# A nanobody against a PucR family transcriptional regulator

The starting design was a 126-residue nanobody that set all three CDR loops against a largely helical patch of a PucR family transcriptional regulator from Actinomycetes.

Target: MTSVRAGEITSHVALLAGVPDDVRRGFAAQVLGPVLDHDARSGTGLLETLEVFLDESGSWNRTAARLHLHVNTVRYRIGRVAELTGRDPSSFTDRVDLYLALRSR

Starting nanobody: QVQLQESGGGLVQPGSSLRLSCAASGFKSSLPEMHWVRQAPGKGPEWVSIIMLNGLFINYATSVKGRFSISRDNPSKTLYLQMNSLRPEDSAVYYCARGSVEMEDDEITHVHIEYRGQGTQVTVSS

Folding the sequences together gives this model.
Amino acid sequence: MTSVRAGEITSHVALLAGVPDDVRRGFAAQVLGPVLDHDARSGTGLLETLEVFLDESGSWNRTAARLHLHVNTVRYRIGRVAELTGRDPSSFTDRVDLYLALRSR
Amino acid sequence: QVQLQESGGGLVQPGSSLRLSCAASGFKSSLPEMHWVRQAPGKGPEWVSIIMLNGLFINYATSVKGRFSISRDNPSKTLYLQMNSLRPEDSAVYYCARGSVEMEDDEITHVHIEYRGQGTQVTVSS
């Protein structure tokens, strides 16, 4: 008789899937809530800019190119995200926190 | 709650330098977006400069670019404006301010000011 095998937890996706839903959503709300609130008021697209920035491994130029924005606009938007979340975009561990918050939504 | 206190103004001759300080407290963020604005008698407010974080984004009004430098000291929560090569047209009350901007491409198209201090007077005259 083979028992149902728990999935091998070897990725952030699998790890997050094991976190209770209310904890995961609470983490995302604490970290990203201010960004979501800002975007709802202004329509600026801070969340999209953050997602592309993280996907481009923190590259200013590749982010600007993908979004069809000037690099200084990307810098301003990411600076606004940093202020709203209290995370430093030049810090790898802070980028990990932001990425995990995005995946915890 | 938020408190902003400017200092460092004075009466100086053209070509002089001054360094303005702004003590900032009561912000939820440790590195809030900050601005300098100025207002001359009988004129509307004029935006001067912005700083974000430790200088990730800095910009200046064209009228002061190359002469003024914005900076901050994070441990003391103090914002600075170094003003060099001062001119009579720089005479104004200078305010530090909490605000935000709207950007199109590389240009600031609008500045929103939420809070400002009481200001410090700068007078440049012979």
């Amino acid at each position: 008789m083979t028992s149902v095998r728990a999935g091998e937890i070897t990725s952030h996706v699998a790890l997050l899937a094991g976190v209770p839903d209310d904890v995961r959503r609470g983490f995302a709300a604490q970290v990203l809530g201010p960004v979501l609130d800002h975007d709802a008021r202004s329509g600026t697209g801070l969340l999209e800019t953050l997602e592309v920035f993280l996907d481009e491994s923190g590259s200013w130029n590749r982010t600007a190119a993908r979004l069809h924005l000037h690099v200084n606009t990307v810098r301003y938007r990411i600076g606004r995200v940093a202020e709203l979340t209290g995370r430093d975009p030049s810090s790898f561990t802070d980028r990990v926190d932001l990425y995990l918050a995005l995946r915890s939504r | 709650q938020v408190q902003l206190q400017e200092s460092g103004g004075g009466l100086v001759q053209p070509g002089s330098s001054l360094r303005l300080s702004c003590a900032a407290s009561g912000f939820k963020s440790s590195l809030p977006e900050m601005h300098w604005v100025r207002q001359a008698p009988g004129k509307g407010p004029e935006w001067v400069s912005i700083i974000m974080l430790n200088g990730l984004f800095i910009n200046y009004a064209t009228s002061v670019k190359g002469r003024f430098s914005i900076s901050r000291d994070n441990p003391s929560k103090t914002l600075y404006l170094q003003m060099n090569s001062l001119r009579p047209e720089d005479s104004a009350v200078y305010y530090c301010a909490r605000g935000s901007v709207e950007m199109e491409d590389d240009e600031i198209t609008h500045v929103h000011i939420e809070y400002r201090g009481q200001g410090t007077q700068v007078t440049v005259s012979s």

The target's Y76 lay at the centre, surrounded by the binder's E33, I50, M52, F57, V101 and M103. To one side, CDR3 reached the target's H70, N72 and T73; to the other, CDR2 reached its W60 and A82. Numbering is sequential along each chain, without an antibody scheme: residues named here from 60 to 90 are the target's, and the rest are the binder's. Every structure and every effect on binding came from computation rather than experiment.

## D106S

D106, in CDR3, rested against the target's H70 and N72 and was replaced with serine. This variant was predicted to bind worse than the start and was dropped. Serine kept H70 but lost N72, so the aspartate's extra reach or charge probably mattered.

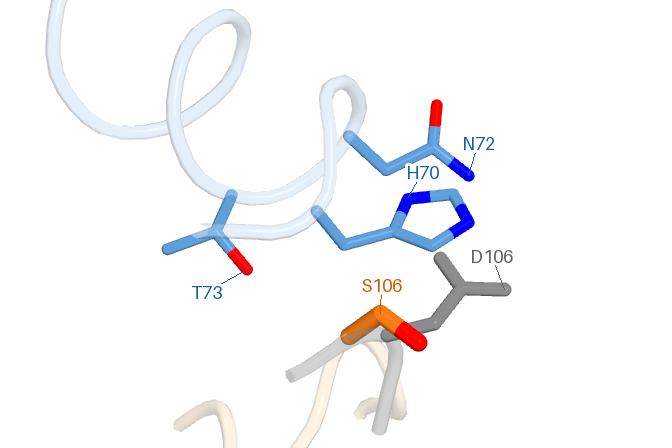
D106S beside target H70, N72 and T73, with the old side chain gray, the new one orange and the target's residues blue. These views use one predicted model apiece and draw its polar contacts as dashes; some don't hold up in repeat predictions, and the text doesn't count them.

## L53H and F57K

In CDR2, L53 touched the target's A82 and F57 lay against N72 and Y76; they became histidine and lysine. The model estimated that the pair greatly diminished binding. No reliable pose emerged. Putting polar groups in place of two hydrophobic contacts may have been costly, though their effects could not be separated.

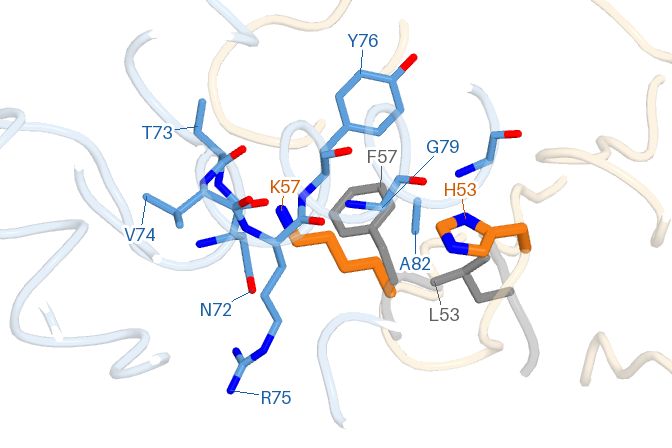
F57K and L53H laid onto the earlier design's pose, near target N72, Y76 and A82.

## V101D and D106E

V101, which contacted Y76 and hydrogen-bonded to it through the backbone, became aspartate, while D106, beside H70 and N72, became glutamate. My read of the prediction: probably a large loss in affinity. The binder could not be placed with confidence. A carboxylate is expensive to bury beside an aromatic ring, but the longer acid at 106 could also have contributed.

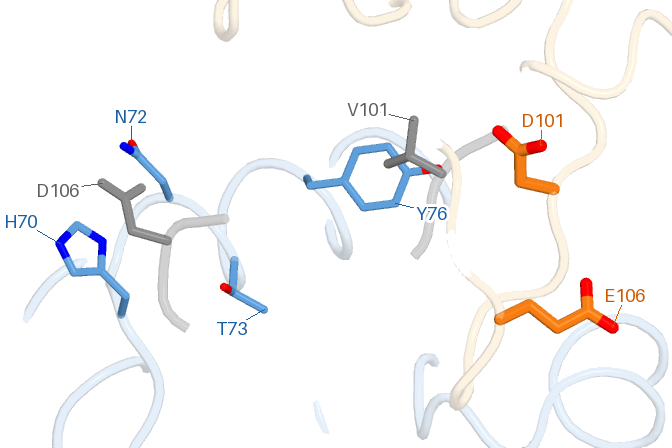
D106E and V101D laid onto the earlier design's pose, with target H70, N72, T73 and Y76.

## L53R and M103V

Arginine replaced L53 next to A82, and valine replaced M103, which stretched across N72, T73 and Y76. This variant came out far worse in predicted binding. Its pose was uncertain, so I could only suspect the added charge, valine's shorter reach, or both.

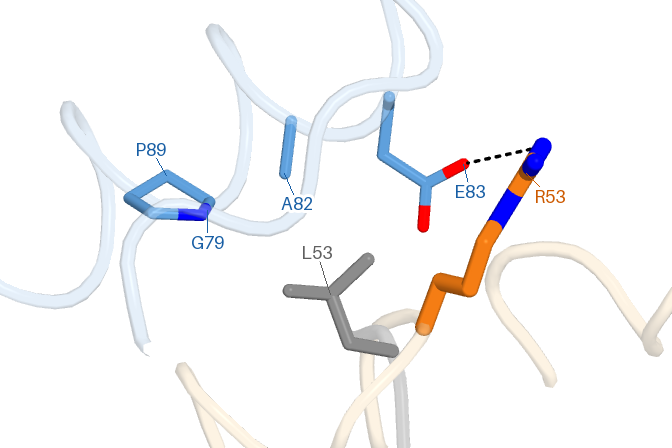
L53R with target G79, A82, E83 and P89.

## S29F and P32Y

S29 and P32, in CDR1, only grazed the target's E83, and both became aromatic. By the model's estimate, this diminished binding. There was no dependable structure to explain why, although removing a proline and adding two rings might have reshaped the loop.

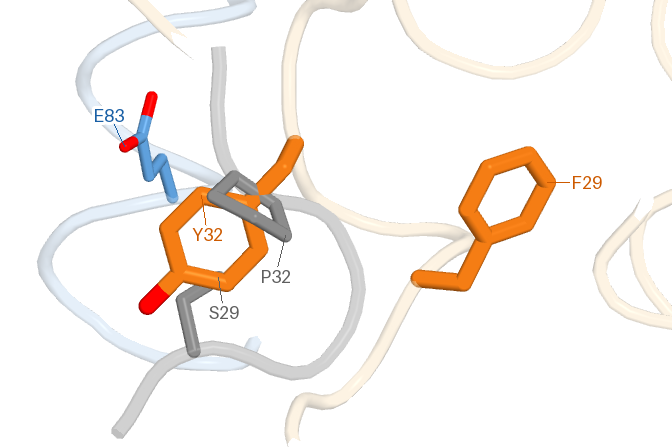
P32Y and S29F with target E83.

## S29F, L53A and L56Y

This design put phenylalanine at S29, on the fringe of E83, alanine at L53, against A82, and tyrosine at L56, against W60. I read the computed result as a probable steep drop in affinity. The model settled on no clear arrangement, leaving the three replacements impossible to disentangle.

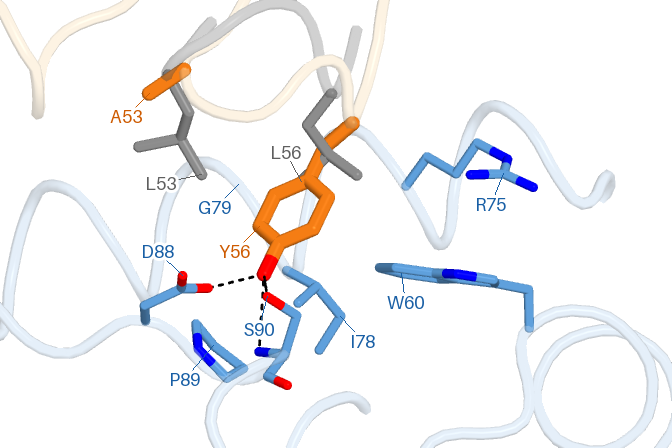
L56Y and L53A near target W60, R75, I78, G79 and P89.

## V101W and D106N

V101, against Y76, became tryptophan, and D106, against H70 and N72, became asparagine. The predicted story here was much weaker binding. No trustworthy pose remained. The indole may have crowded Y76, or neutralizing 106 may have weakened that edge of the site.

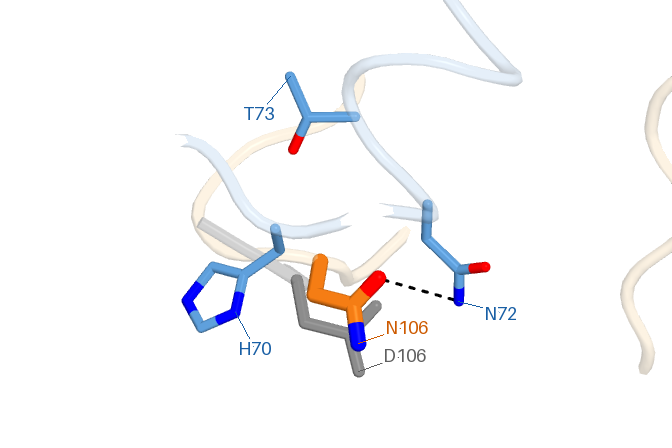
D106N with target H70, N72 and T73.

## I50S and D106Y

Serine replaced I50, part of the wall around Y76, and tyrosine replaced D106 beside H70 and N72. The calculation indicated sharply diminished binding. The geometry was unresolved, but less hydrophobic cover for Y76 and excess bulk at 106 were both plausible causes.

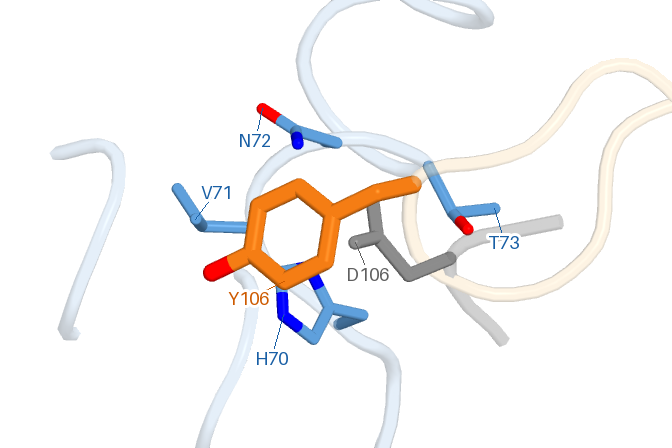
D106Y laid onto the earlier design's pose, with target H70, V71, N72 and T73.

## F57L

F57, lying against N72 and Y76, became leucine. My read on the modelled affinity: probably no real difference, so the starting design remained the current lead. Leucine kept both contacts, while the binder's S29 gained E83 and M103 lost T73. Hydrophobic bulk apparently sufficed here without a ring.

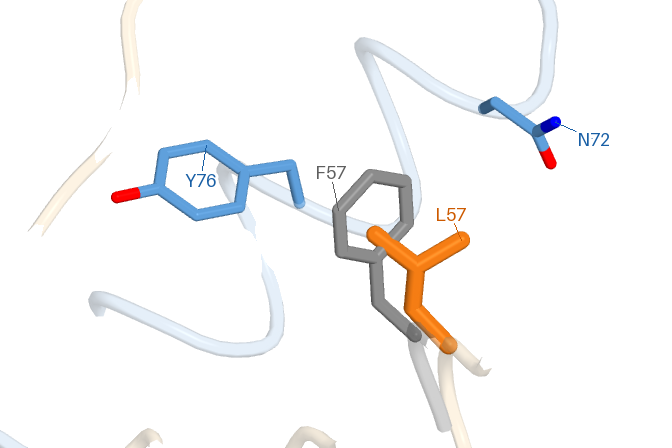
F57L with target N72 and Y76.

## P32D, R98A and D105L

P32 brushed E83, R98 formed a salt bridge with E83 while sitting near the like-charged R80, and D105 made a backbone hydrogen bond to T73. They became aspartate, alanine and leucine. This variant was predicted to bind far worse. It had no convincing pose, though adding an acid and removing a base near E83 could have created repulsion.

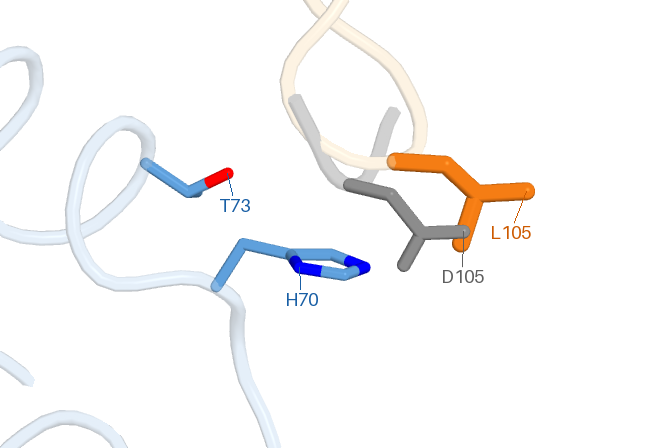
D105L with target H70 and T73.

## L56G

L56, which leaned on the target's W60, was cut back to glycine. The model estimated that this weakened binding. Glycine merely skimmed R75. The binder's F57 gained R75, but L53 left A82, R98 lost its salt bridge and D105 lost its bond to T73. Such scattered losses suggested that the leucine helped seat the whole binder.

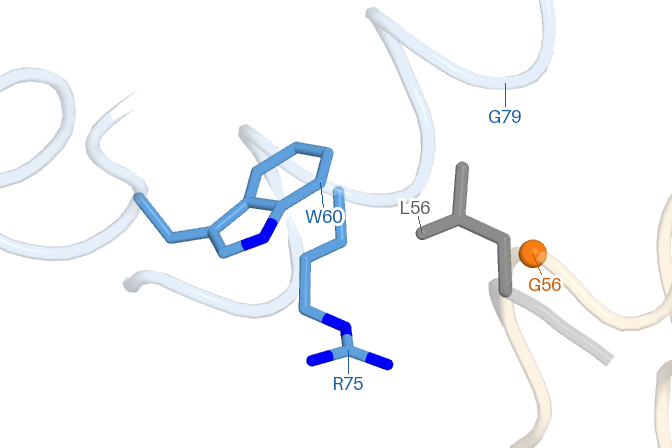
L56G with target W60, R75 and G79.

## N54F

N54, a CDR2 residue with no consistent target contact, became phenylalanine. I took the prediction as a probable gain in affinity, and this design became the current lead. The ring lay against A82, R87 and D88, where the target's helix gave way to a loop. The binder's L56 also gained G79 and F57 gained R75, while M103 lost T73. The benefit likely came from covering unused surface, since even charged residues offer a ring some nonpolar carbon.

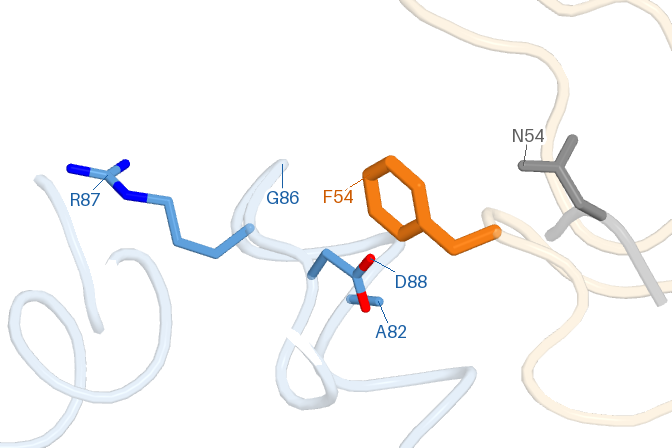
N54F with target A82, G86, R87 and D88.

## F57L and D105S

In the current lead, F57 touched N72, R75 and Y76, and D105 touched H70; they became leucine and serine. This variant was predicted to bind better, and both replacements were carried forward. Each kept the same partners, so the contacts did not explain the gain. The earlier neutrality of F57L hinted at D105S, but that comparison came from a different background.

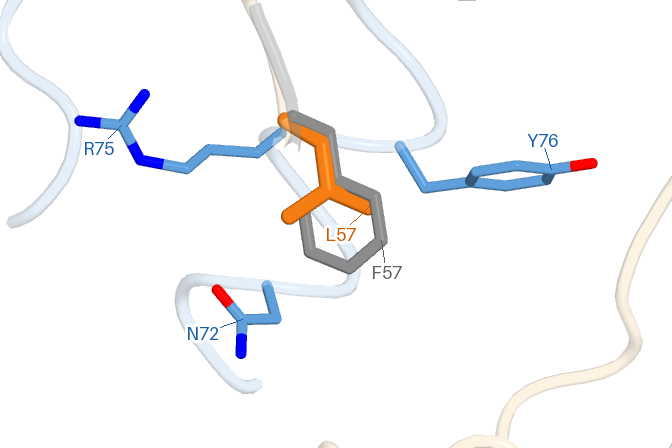
F57L with target N72, R75 and Y76.

## F54G, L57F and M103F

F54, against A82, R87 and D88, became glycine. Phenylalanine replaced both L57, against N72, R75 and Y76, and M103, against N72 and Y76. The model estimated a large fall in binding, and the current lead stood. G54 had no lasting contact and F103 kept only Y76, whereas F57 held all its partners and the binder's E33 gained a backbone hydrogen bond to E83. I suspected the missing ring at 54, though M103F may have shared the blame.

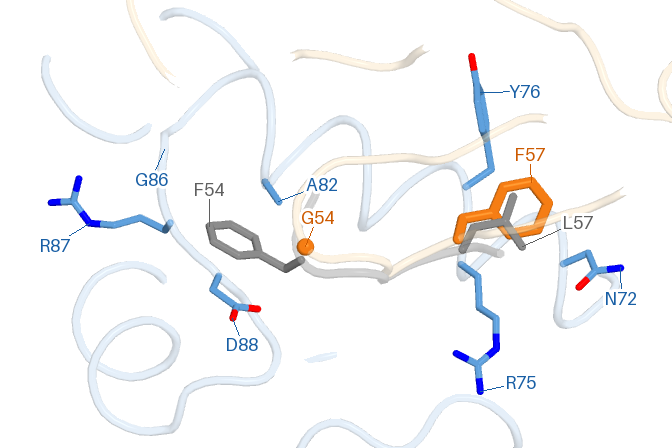
L57F and F54G near target N72, R75, Y76, A82, R87 and D88.

## S29F, L53A and L57F

S29, without a steady partner, became phenylalanine; L53, on A82, became alanine; and L57, on N72, R75 and Y76, returned to phenylalanine. My read of the calculation: probably a gain in affinity, making this the current lead. Neither F29 nor A53 consistently touched the target, and F57 kept the same partners. The binder's L31 gained G86, P32 left E83, and R98 lost both its salt bridge and its unfavorable proximity to R80. The loops may have resettled, but no single replacement could be credited.

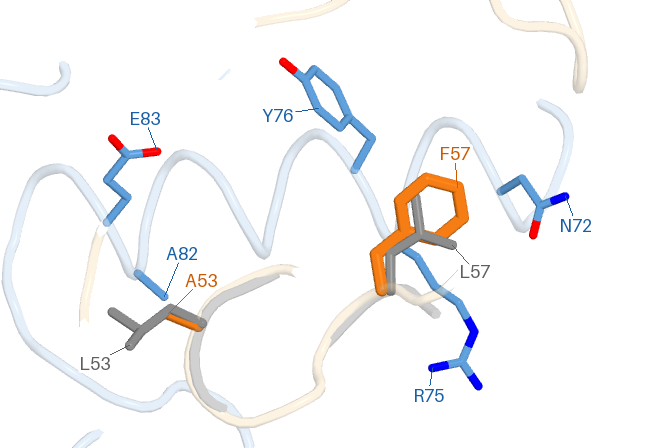
L57F and L53A with target N72, R75, Y76, A82 and E83.

## F54N and V101I

F54, now covering A82, G86, R87 and D88, reverted to asparagine, and V101, on Y76, became isoleucine. This variant was expected to bind far worse and was not kept. Isoleucine preserved both the packing and the backbone bond to Y76, but N54 scarcely reached D88, and the binder's L56 lost P89. Losing the ring seemed the likelier cause, although V101I was never tested alone.

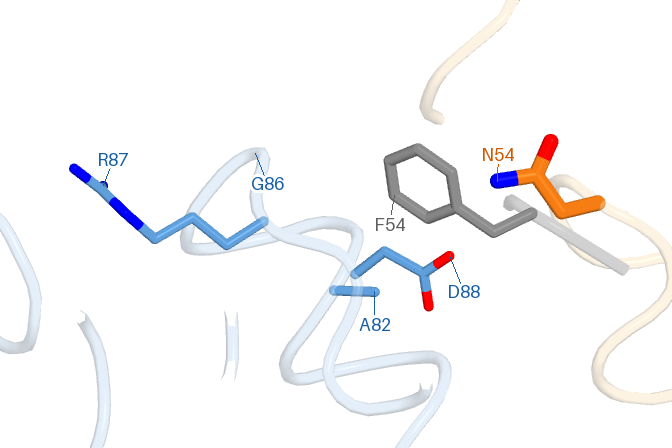
F54N with target A82, G86, R87 and D88.

## The final design and what the target wants

The best design came from the S29F, L53A and L57F step. It differed from the start by S29F, L53A, N54F and D105S, and was predicted to bind far better, with a confidently modelled interface.

Final nanobody: QVQLQESGGGLVQPGSSLRLSCAASGFKFSLPEMHWVRQAPGKGPEWVSIIMAFGLFINYATSVKGRFSISRDNPSKTLYLQMNSLRPEDSAVYYCARGSVEMESDEITHVHIEYRGQGTQVTVSS

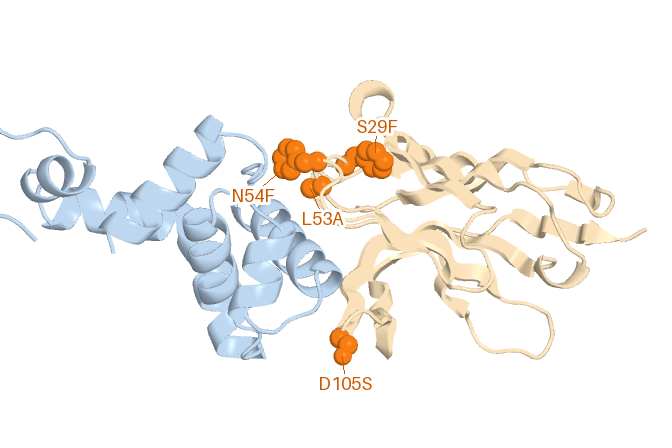
The final complex, with the target pale blue, the binder pale orange and the side chains that differ from the start as orange spheres.

The predictions favored a hydrophobic collar around the target's Y76, built from the binder's I50, M52, V101, M103 and either phenylalanine or leucine at 57, with hydrogen bonds from E33 and the V101 backbone. Beyond that core, they favored leucine at 56 against W60, I78, G79 and P89, and phenylalanine at 54 across A82 and the G86 to D88 loop. At the polar edge formed by H70, N72 and T73, they preferred aspartate at 106 and accommodated serine at 105.

The clearest things to avoid were stripping the side chain from 56 and shortening 106 to serine. Designs that removed the ring at 54, or brought charge or very different bulk into the collar, also fared badly in the predictions, though always with several replacements at once. Such evidence needs care: S29F and L53A appeared in both a much poorer design and the best one, so neither should be judged apart from its neighbors.